# Edits to a minibinder against a bacterial nucleotidyl transferase domain protein

The target is a bacterial polymerase nucleotidyl transferase domain-containing protein.

Target sequence: MPMNLQKNIREFVELLLSRKVEFLLVGGYALAFHGAARFTEDIDFLVLVSPENAAKLADLIEDFGFGELGLSKEDFLDPDQVIQLGRAPHRIDLLTGISGVGWDEAWASRIEVEFDGFLIPVIGKAALEANKQATGRPQDLADLARLRKQP

Starting binder sequence: QEKIIFAMKRKKPKTVEDYKEQYRKAYELAKKMKKKYKKKLKKEKDPEKRKEIEENIKFLEEKMKEAEEKINANLTAAEFASILKDFFYN

The two are predicted to dock like this:
Amino acid sequence: MPMNLQKNIREFVELLLSRKVEFLLVGGYALAFHGAARFTEDIDFLVLVSPENAAKLADLIEDFGFGELGLSKEDFLDPDQVIQLGRAPHRIDLLTGISGVGWDEAWASRIEVEFDGFLIPVIGKAALEANKQATGRPQDLADLARLRKQP
Amino acid sequence: QEKIIFAMKRKKPKTVEDYKEQYRKAYELAKKMKKKYKKKLKKEKDPEKRKEIEENIKFLEEKMKEAEEKINANLTAAEFASILKDFFYN
């Protein structure tokens, strides 16, 4: 697991934090912070569905250069959506929902991790386990097994 | 400076046609962005910037091909059910 962020991803994270977007790091990067790392090229963020957060995300996307891509505030008000942003080799996924756990529970149990010069909110271990159990693909169950072996 | 040049909005599809329509939209966006970068390439003289634009065009062509494969797939009910199960992570 890389110990720093690719430049394009780093700039995006800096904007999320400086604009006070409410988000949680989930998926493969979150597994790494819980000691259950495996190879991943994508970075996944769960974002709060609220009018205020959607407006922040829309403004961030305009400033980051996504306006030409047809993204708007309304896209972040729609629950249970994935917005995949990309240029190879790395993809940024913004999720308005994940299986098995709601925002309030995930947010309440989050950890904050110092990484690459940032203080990043990360989904907590129990919530990540619930997410992997509910998703239930073979990779998710493998992730869950490794995660359960951690202290 | 590297920029994000493509986006795909994915919602849990209700039908196979709904699933395919999401890829049709992704295809049209990639095509639009490819046209933009082709115009930029015609005007760009710096070899390093030209190479970056060419890489962006290639990436967008790959996204168009991936989308066409999804649009044209003959999905069984079992394959569609599997897609629904995997939805939030691909």
């Amino acid at each position: 697991m890389p110990m720093n962020l690719q430049k394009n991803i780093r700039e995006f994270v800096e904007l999320l934090l400086s604009r006070k977007v409410e988000f949680l790091l989930v998926g493969g990067y979150a597994l790494a912070f819980h000691g259950a790392a495996r190879f991943t090229e994508d970075i996944d963020f769960l974002v709060l569905v609220s009018p205020e957060n959607a407006a922040k995300l829309a403004d961030l996307i305009e400033d980051f250069g996504f306006g030409e891509l047809g993204l708007s505030k309304e896209d972040f008000l729609d629950p249970d959506q994935v917005i995949q942003l990309g240029r190879a080799p790395h993809r940024i996924d913004l999720l308005t929902g994940i299986s098995g756990v709601g925002w309030d529970e995930a947010w309440a149990s989050r950890i904050e991790v110092e990484f690459d010069g940032f203080l990043i909110p990360v989904i907590g271990k129990a919530a990540l386990e619930a997410n992997k159990q509910a998703t239930g693909r073979p990779q998710d169950l493998a992730d869950l097994a490794r995660l359960r072996k951690q202290p | 400076q590297e920029k994000i040049i493509f986006a795909m909005k994915r919602k849990k599809p209700k039908t196979v046609e709904d699933y395919k329509e999401q890829y049709r939209k992704a295809y049209e966006l990639a095509k639009k962005m490819k046209k933009k970068y082709k115009k930029k390439l015609k005007k760009e003289k710096d070899p390093e910037k030209r190479k970056e634009i060419e890489e962006n065009i290639k990436f967008l062509e790959e996204k168009m091909k991936e989308a066409e494969e999804k649009i044209n797939a003959n999905l069984t009910a079992a394959e569609f059910a599997s897609i629904l199960k995997d939805f939030f992570y691909n």

None of these binders has been made or assayed; all structures and binding effects are predictions.

## Trial 1: Phe59Trp

Binder Phe59, in the second helix, rests against target Gly86, Arg87 and Ala88. Enlarging it to tryptophan is predicted to impair binding severely. Trp59 keeps only Arg87, the binder shifts, and its Ile5 loses a backbone hydrogen bond to target Gly86. The larger ring probably fits poorly in this background, and the starting design remains the parent sequence.

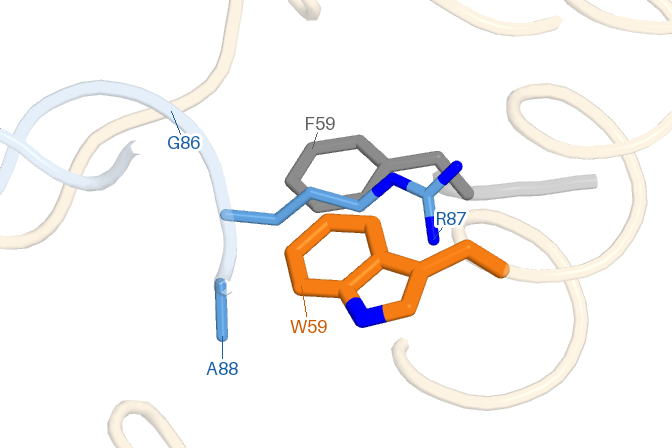
Phe59Trp, with the old side chain in gray, the new one in orange, and target Gly86, Arg87 and Ala88 in blue. Dashes in these pictures mark polar contacts in a single prediction; the text follows the consensus of the predictions, so the two can differ.

## Trial 2: Phe87Glu + Phe88Ala

In the binder's C-terminal loop, Phe88 lies against target Asp80 and Val82, which Phe87 only grazes. The double edit outperforms the parent sequence in silico and is carried forward. Glu87 forms a backbone-mediated hydrogen bond with target Arg137, while Ala88 makes little contact. An acid may suit the arginine's surroundings, but neither edit is tested alone.

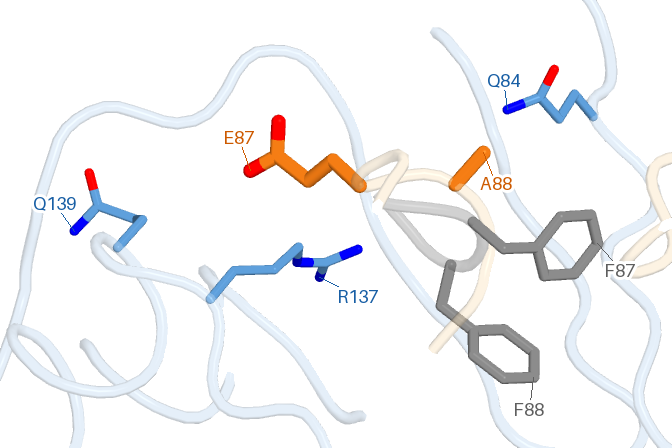
Phe87Glu + Phe88Ala near target Gln84, Arg137 and Gln139, with the old binder superimposed on the new pose.

## Trial 3: Asn56Asp

Asn56, in the binder's second helix, is in marginal contact with target Arg87. With aspartate here, computed binding is essentially unchanged, and the parent sequence stays. Asp56 forms a salt bridge with Arg87, whose benefit may be offset by the cost of stripping water from both charges.

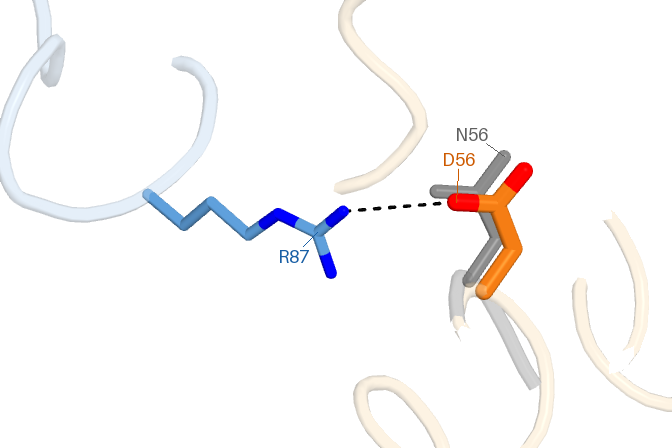
Asn56Asp beside target Arg87.

## Trial 4: Ile5Asn

Ile5, in the binder's N-terminal loop, just brushes target Leu69. The asparagine variant is expected to be a stronger binder and becomes the parent sequence. Asn5 hydrogen-bonds to the backbone of target Gly65 and contacts Phe66 and Leu69. Binder Lys3 now reaches target Asn8, Glu11 and the Phe64 backbone, suggesting that a small polar residue helps the loop settle.

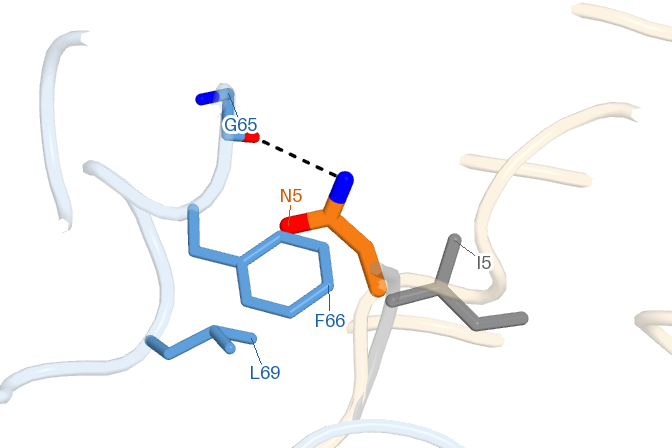
Ile5Asn with target Gly65, Phe66 and Leu69.

## Trial 5: Gln1Ser + Phe59Leu

The binder's terminal Gln1 lightly touches target Asn8, and its Phe59 leans on target Arg87. Computed binding goes down sharply with these edits, so both are dropped. Ser1 has no stable partner, Leu59 still meets Arg87, and binder Lys3 loses its links to target Asn8, Glu11 and the Phe64 backbone. Either the missing aromatic ring or the rearranged N-terminus could be responsible.

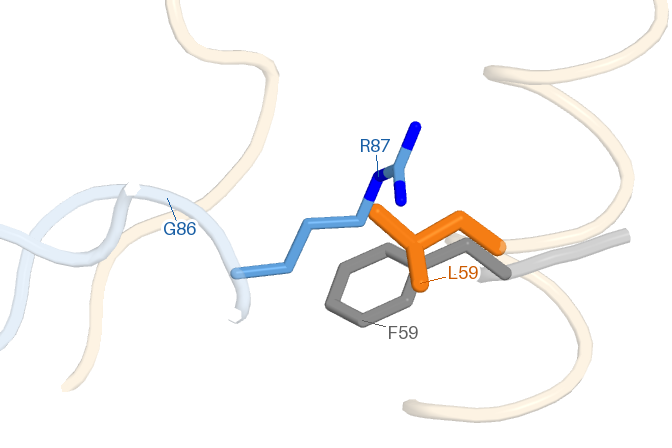
Phe59Leu with target Gly86 and Arg87.

## Trial 6: Lys11Asn + Phe59Tyr

Binder Lys11, just beyond the strand, forms a salt bridge with target Asp78, while binder Phe59 contacts target Arg87. Together the edits are predicted to destabilize the complex greatly and are not kept. Asn11 hydrogen-bonds to Asp78 and the target Asp80 backbone, and Tyr59 stays on Arg87. Neutral hydrogen bonds may replace the charge pair poorly, although tyrosine could also contribute.

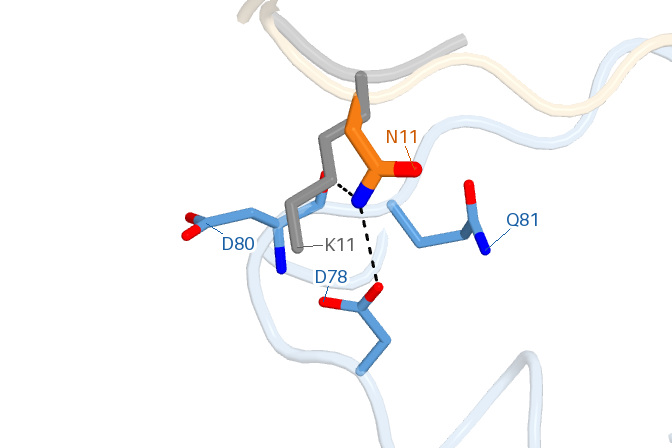
Lys11Asn with target Asp78, Asp80 and Gln81.

## Trial 7: Ile4Asp

Ile4, in the binder's N-terminal loop, sits against target Gly86 and Arg87. The aspartate variant underperforms in silico and is set aside. Asp4 retains both neighbours and even adds a salt bridge to Arg87. Nonpolar surface is probably worth more here than a partly buried charge.

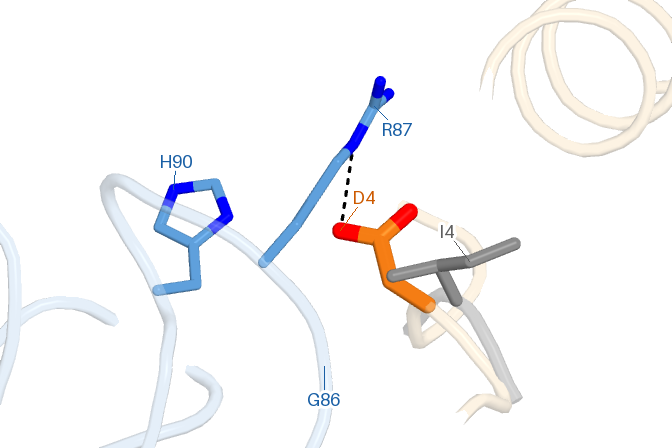
Ile4Asp with target Gly86, Arg87 and His90.

## Trial 8: Phe59Glu

This edit puts an acid where the binder's Phe59 ring meets target Arg87. The result is expected to be a much weaker binder, leaving the parent sequence in place. Glu59 touches Arg87 without forming a salt bridge, and binder Ile4 moves from target Gly86 toward Phe64, Phe66 and Leu85. An aromatic face may complement this arginine better than a flexible acid does.

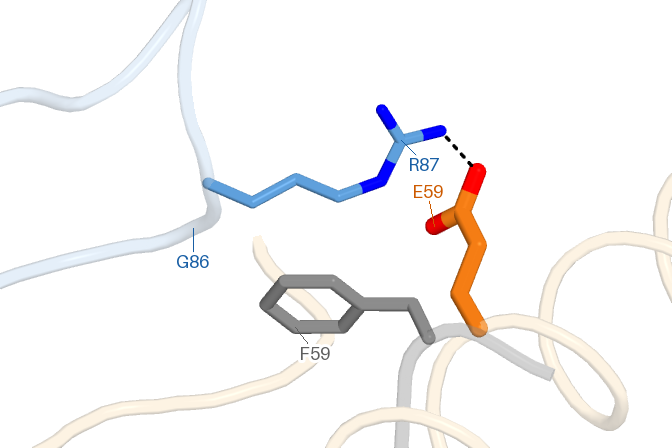
Phe59Glu with target Gly86 and Arg87.

## Trial 9: Lys3Met + Phe59Trp + Tyr89Gln

Binder Lys3 contacts target Asn8, Phe64 and Phe66 and pairs with Glu11. Binder Phe59 rests on target Arg87, and Tyr89, in the binder's tail, skims target Thr135 and Arg137. The combination is predicted to improve binding and becomes the parent sequence.

Met3 gives up the salt bridge but keeps Asn8, Phe64 and Phe66, adding target Leu85, Gly86 and Ile92. Binder Gln1 and Met3 gain backbone-mediated hydrogen bonds with target Gln6 and Asn8, respectively. Trp59 and Gln89 keep their predecessors' partners. Methionine filling a hydrophobic patch is a plausible cause, though not an isolated one. Tryptophan, unfavorable in trial 1, may be accommodated here or simply outweighed.

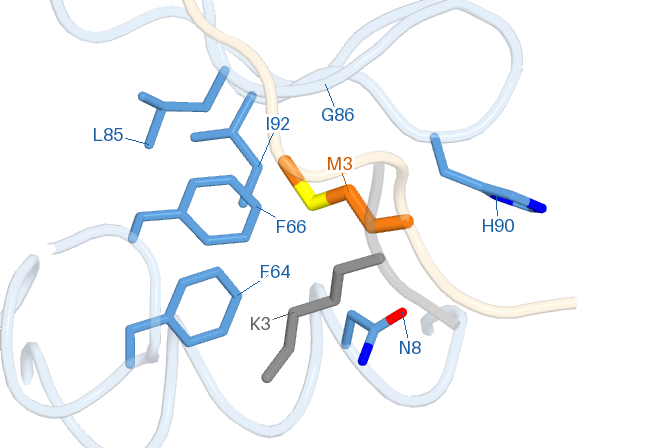
Lys3Met among target Asn8, Phe64, Phe66, Leu85 and Ile92.

## Trial 10: Asn5Ser

Binder Asn5 hydrogen-bonds to the target Gly65 backbone and touches Phe66. Serine performs about equally in silico, and asparagine is retained. Ser5 keeps Phe66 but lacks the hydrogen bond, suggesting that small size or polarity matters more than that particular bond.

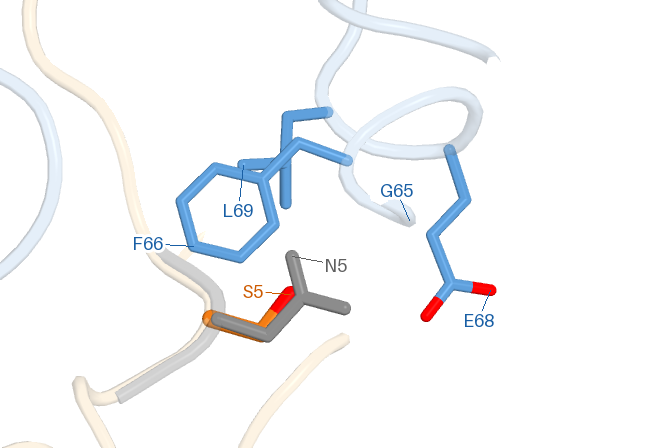
Asn5Ser with target Gly65, Phe66, Glu68 and Leu69.

## Trial 11: Lys9Ala + Glu55Met

Lys9, on the binder's strand, lies along target Leu71 and forms a salt bridge with Asp75. Binder Glu55, in the second helix, scarcely reaches target Arg87. Computed binding goes down steeply, and the pair is discarded. Ala9 and Met55 make only faint contacts, and the N-terminal hydrogen bonds to target Gln6 and Asn8 disappear. Losing lysine's charge and long chain is the likelier cause, but the edits are not separated.

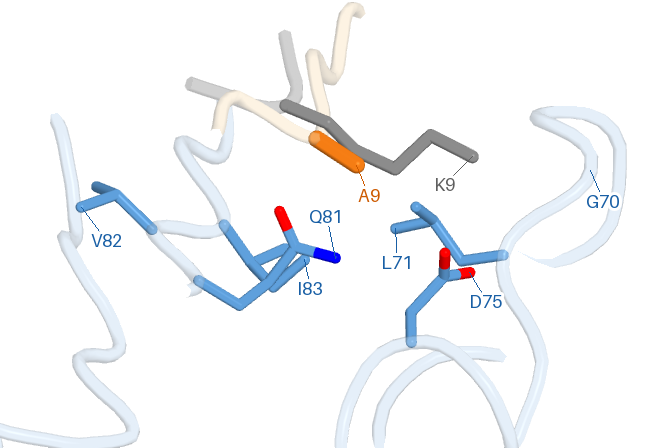
Lys9Ala with target Leu71, Asp75, Gln81, Val82 and Ile83.

## Trial 12: Asn5Leu + Ala7Leu + Leu29Phe

Binder Asn5 engages target Gly65 and Phe66, while binder Ala7 (strand) and Leu29 (first helix) both touch target Leu69. These larger hydrophobic replacements are predicted to impair binding and are not adopted. All three contact Leu69, and Leu7 also reaches target Leu71, but hydrogen bonds to target Gly65, Gln6 and Asn8 are lost. Crowding around Leu69 may displace the N-terminal loop.

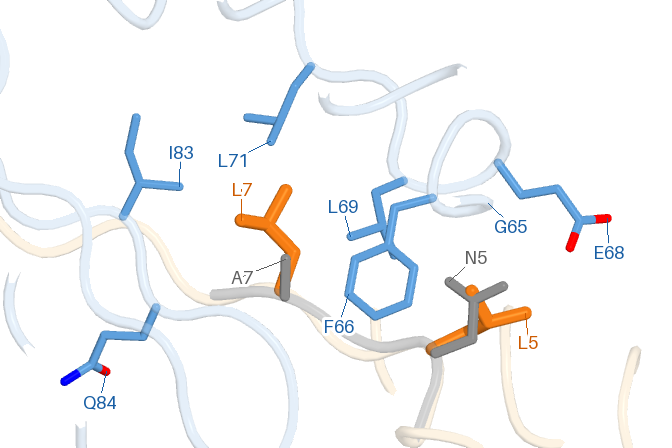
Asn5Leu + Ala7Leu with target Gly65, Phe66, Leu69 and Leu71.

## Trial 13: Ile4Asp + Lys32Arg

Binder Ile4 contacts target Gly86 and Arg87, and Lys32, in the binder's first helix, hydrogen-bonds to the target Glu68 backbone. The variant underperforms the parent sequence by a wide margin in silico and is dropped. Arg32 preserves the bond and Asp4 again pairs with Arg87, but the binder's N-terminus loses interactions with target Gln6, Asn8 and Leu85. Trial 7 implicates aspartate; arginine's share is unknown.

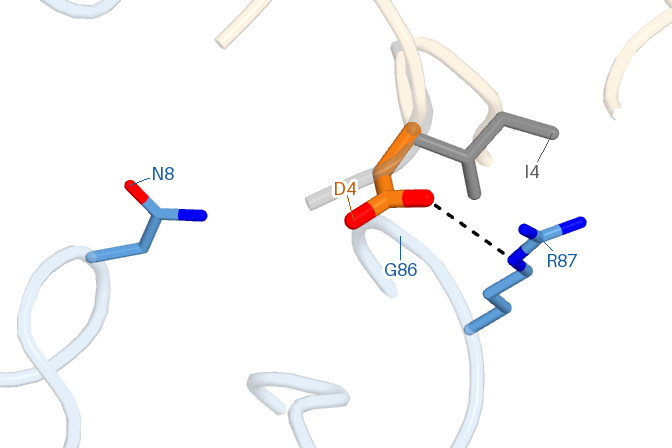
Ile4Asp with target Asn8, Gly86 and Arg87.

## Trial 14: Lys85Glu

Lys85, in the binder's third helix, makes glancing contact with target Arg137. Reversing its charge has no appreciable predicted effect, and the parent sequence is kept. Glu85 has no lasting target contact, consistent with a peripheral position.

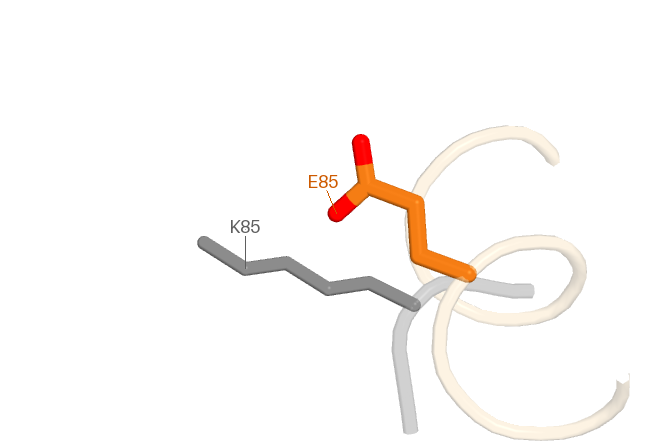
Lys85Glu, with no target residue near enough to be drawn.

## Trial 15: Met33Val + Lys36Asn

In the binder's first helix, Met33 touches target Leu69 and Lys36 forms a salt bridge with target Glu68. Computed binding stays about level, and the edits are not carried forward. Val33 nearly loses Leu69 and Asn36 leaves the interface, while binder Asn56 gains a hydrogen bond to target Arg87. The lost contacts may be minor, or the new bond may compensate.

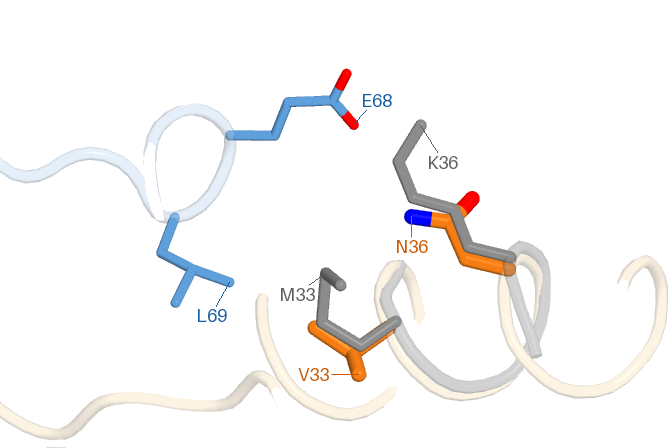
Met33Val + Lys36Asn with target Glu68 and Leu69.

## Trial 16: Phe6Leu + Lys11Arg

Binder Phe6, just before the strand, shares a backbone hydrogen bond with target Gly86. Binder Lys11 touches target Asp80 and pairs with Asp78. The edits are predicted to destabilize the complex markedly and are discarded. Leu6 keeps the backbone bond, but Arg11 leaves both aspartates for target Gln81. The lost salt bridge is a likely factor, although removing the Phe6 ring may also matter.

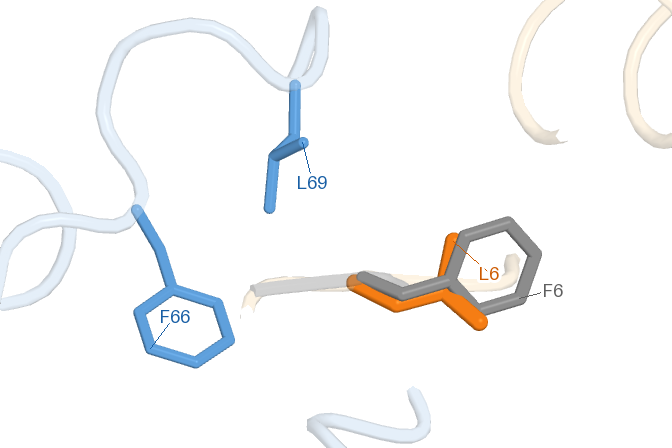
Phe6Leu with target Phe66 and Leu69.

## Final design and target preferences

The best design comes from trial 9 and carries Lys3Met + Ile5Asn + Phe59Trp + Phe87Glu + Phe88Ala + Tyr89Gln. Its interface is confidently modelled, and it is expected to be a much stronger binder than the starting design.

Final binder sequence: QEMINFAMKRKKPKTVEDYKEQYRKAYELAKKMKKKYKKKLKKEKDPEKRKEIEENIKWLEEKMKEAEEKINANLTAAEFASILKDEAQN

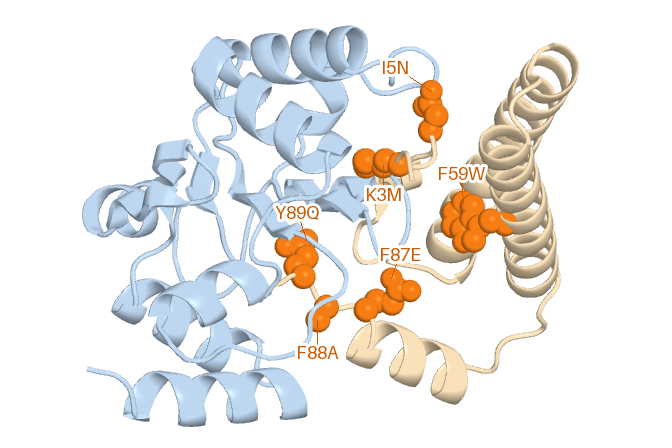
The final complex, with the target in pale blue, the binder in pale orange and side chains that differ from the start as orange spheres.

The predictions favor an extended binder segment whose residues 6, 8 and 10 pair with the backbone of target Gly86, Gln84 and Val82. Around it, they favor methionine at binder position 3 against target Phe64, Phe66, Leu85 and Ile92, a nonpolar side chain at position 4, and a small polar one at position 5. Binder lysines 9 and 11 appear to suit target Asp75 and Asp78. The evidence for positions 3, 9 and 11 comes only from combined edits, as does the preference for glutamate and alanine at binder positions 87 and 88.

Binder position 59, facing target Arg87, fares well with phenylalanine, and with tryptophan only in the trial 9 combination. The predictions argue against acids at binder positions 4 and 59, replacing lysines 9 and 11, and adding bulk at several positions around target Leu69. New salt bridges to target Arg87 bring no computed gain.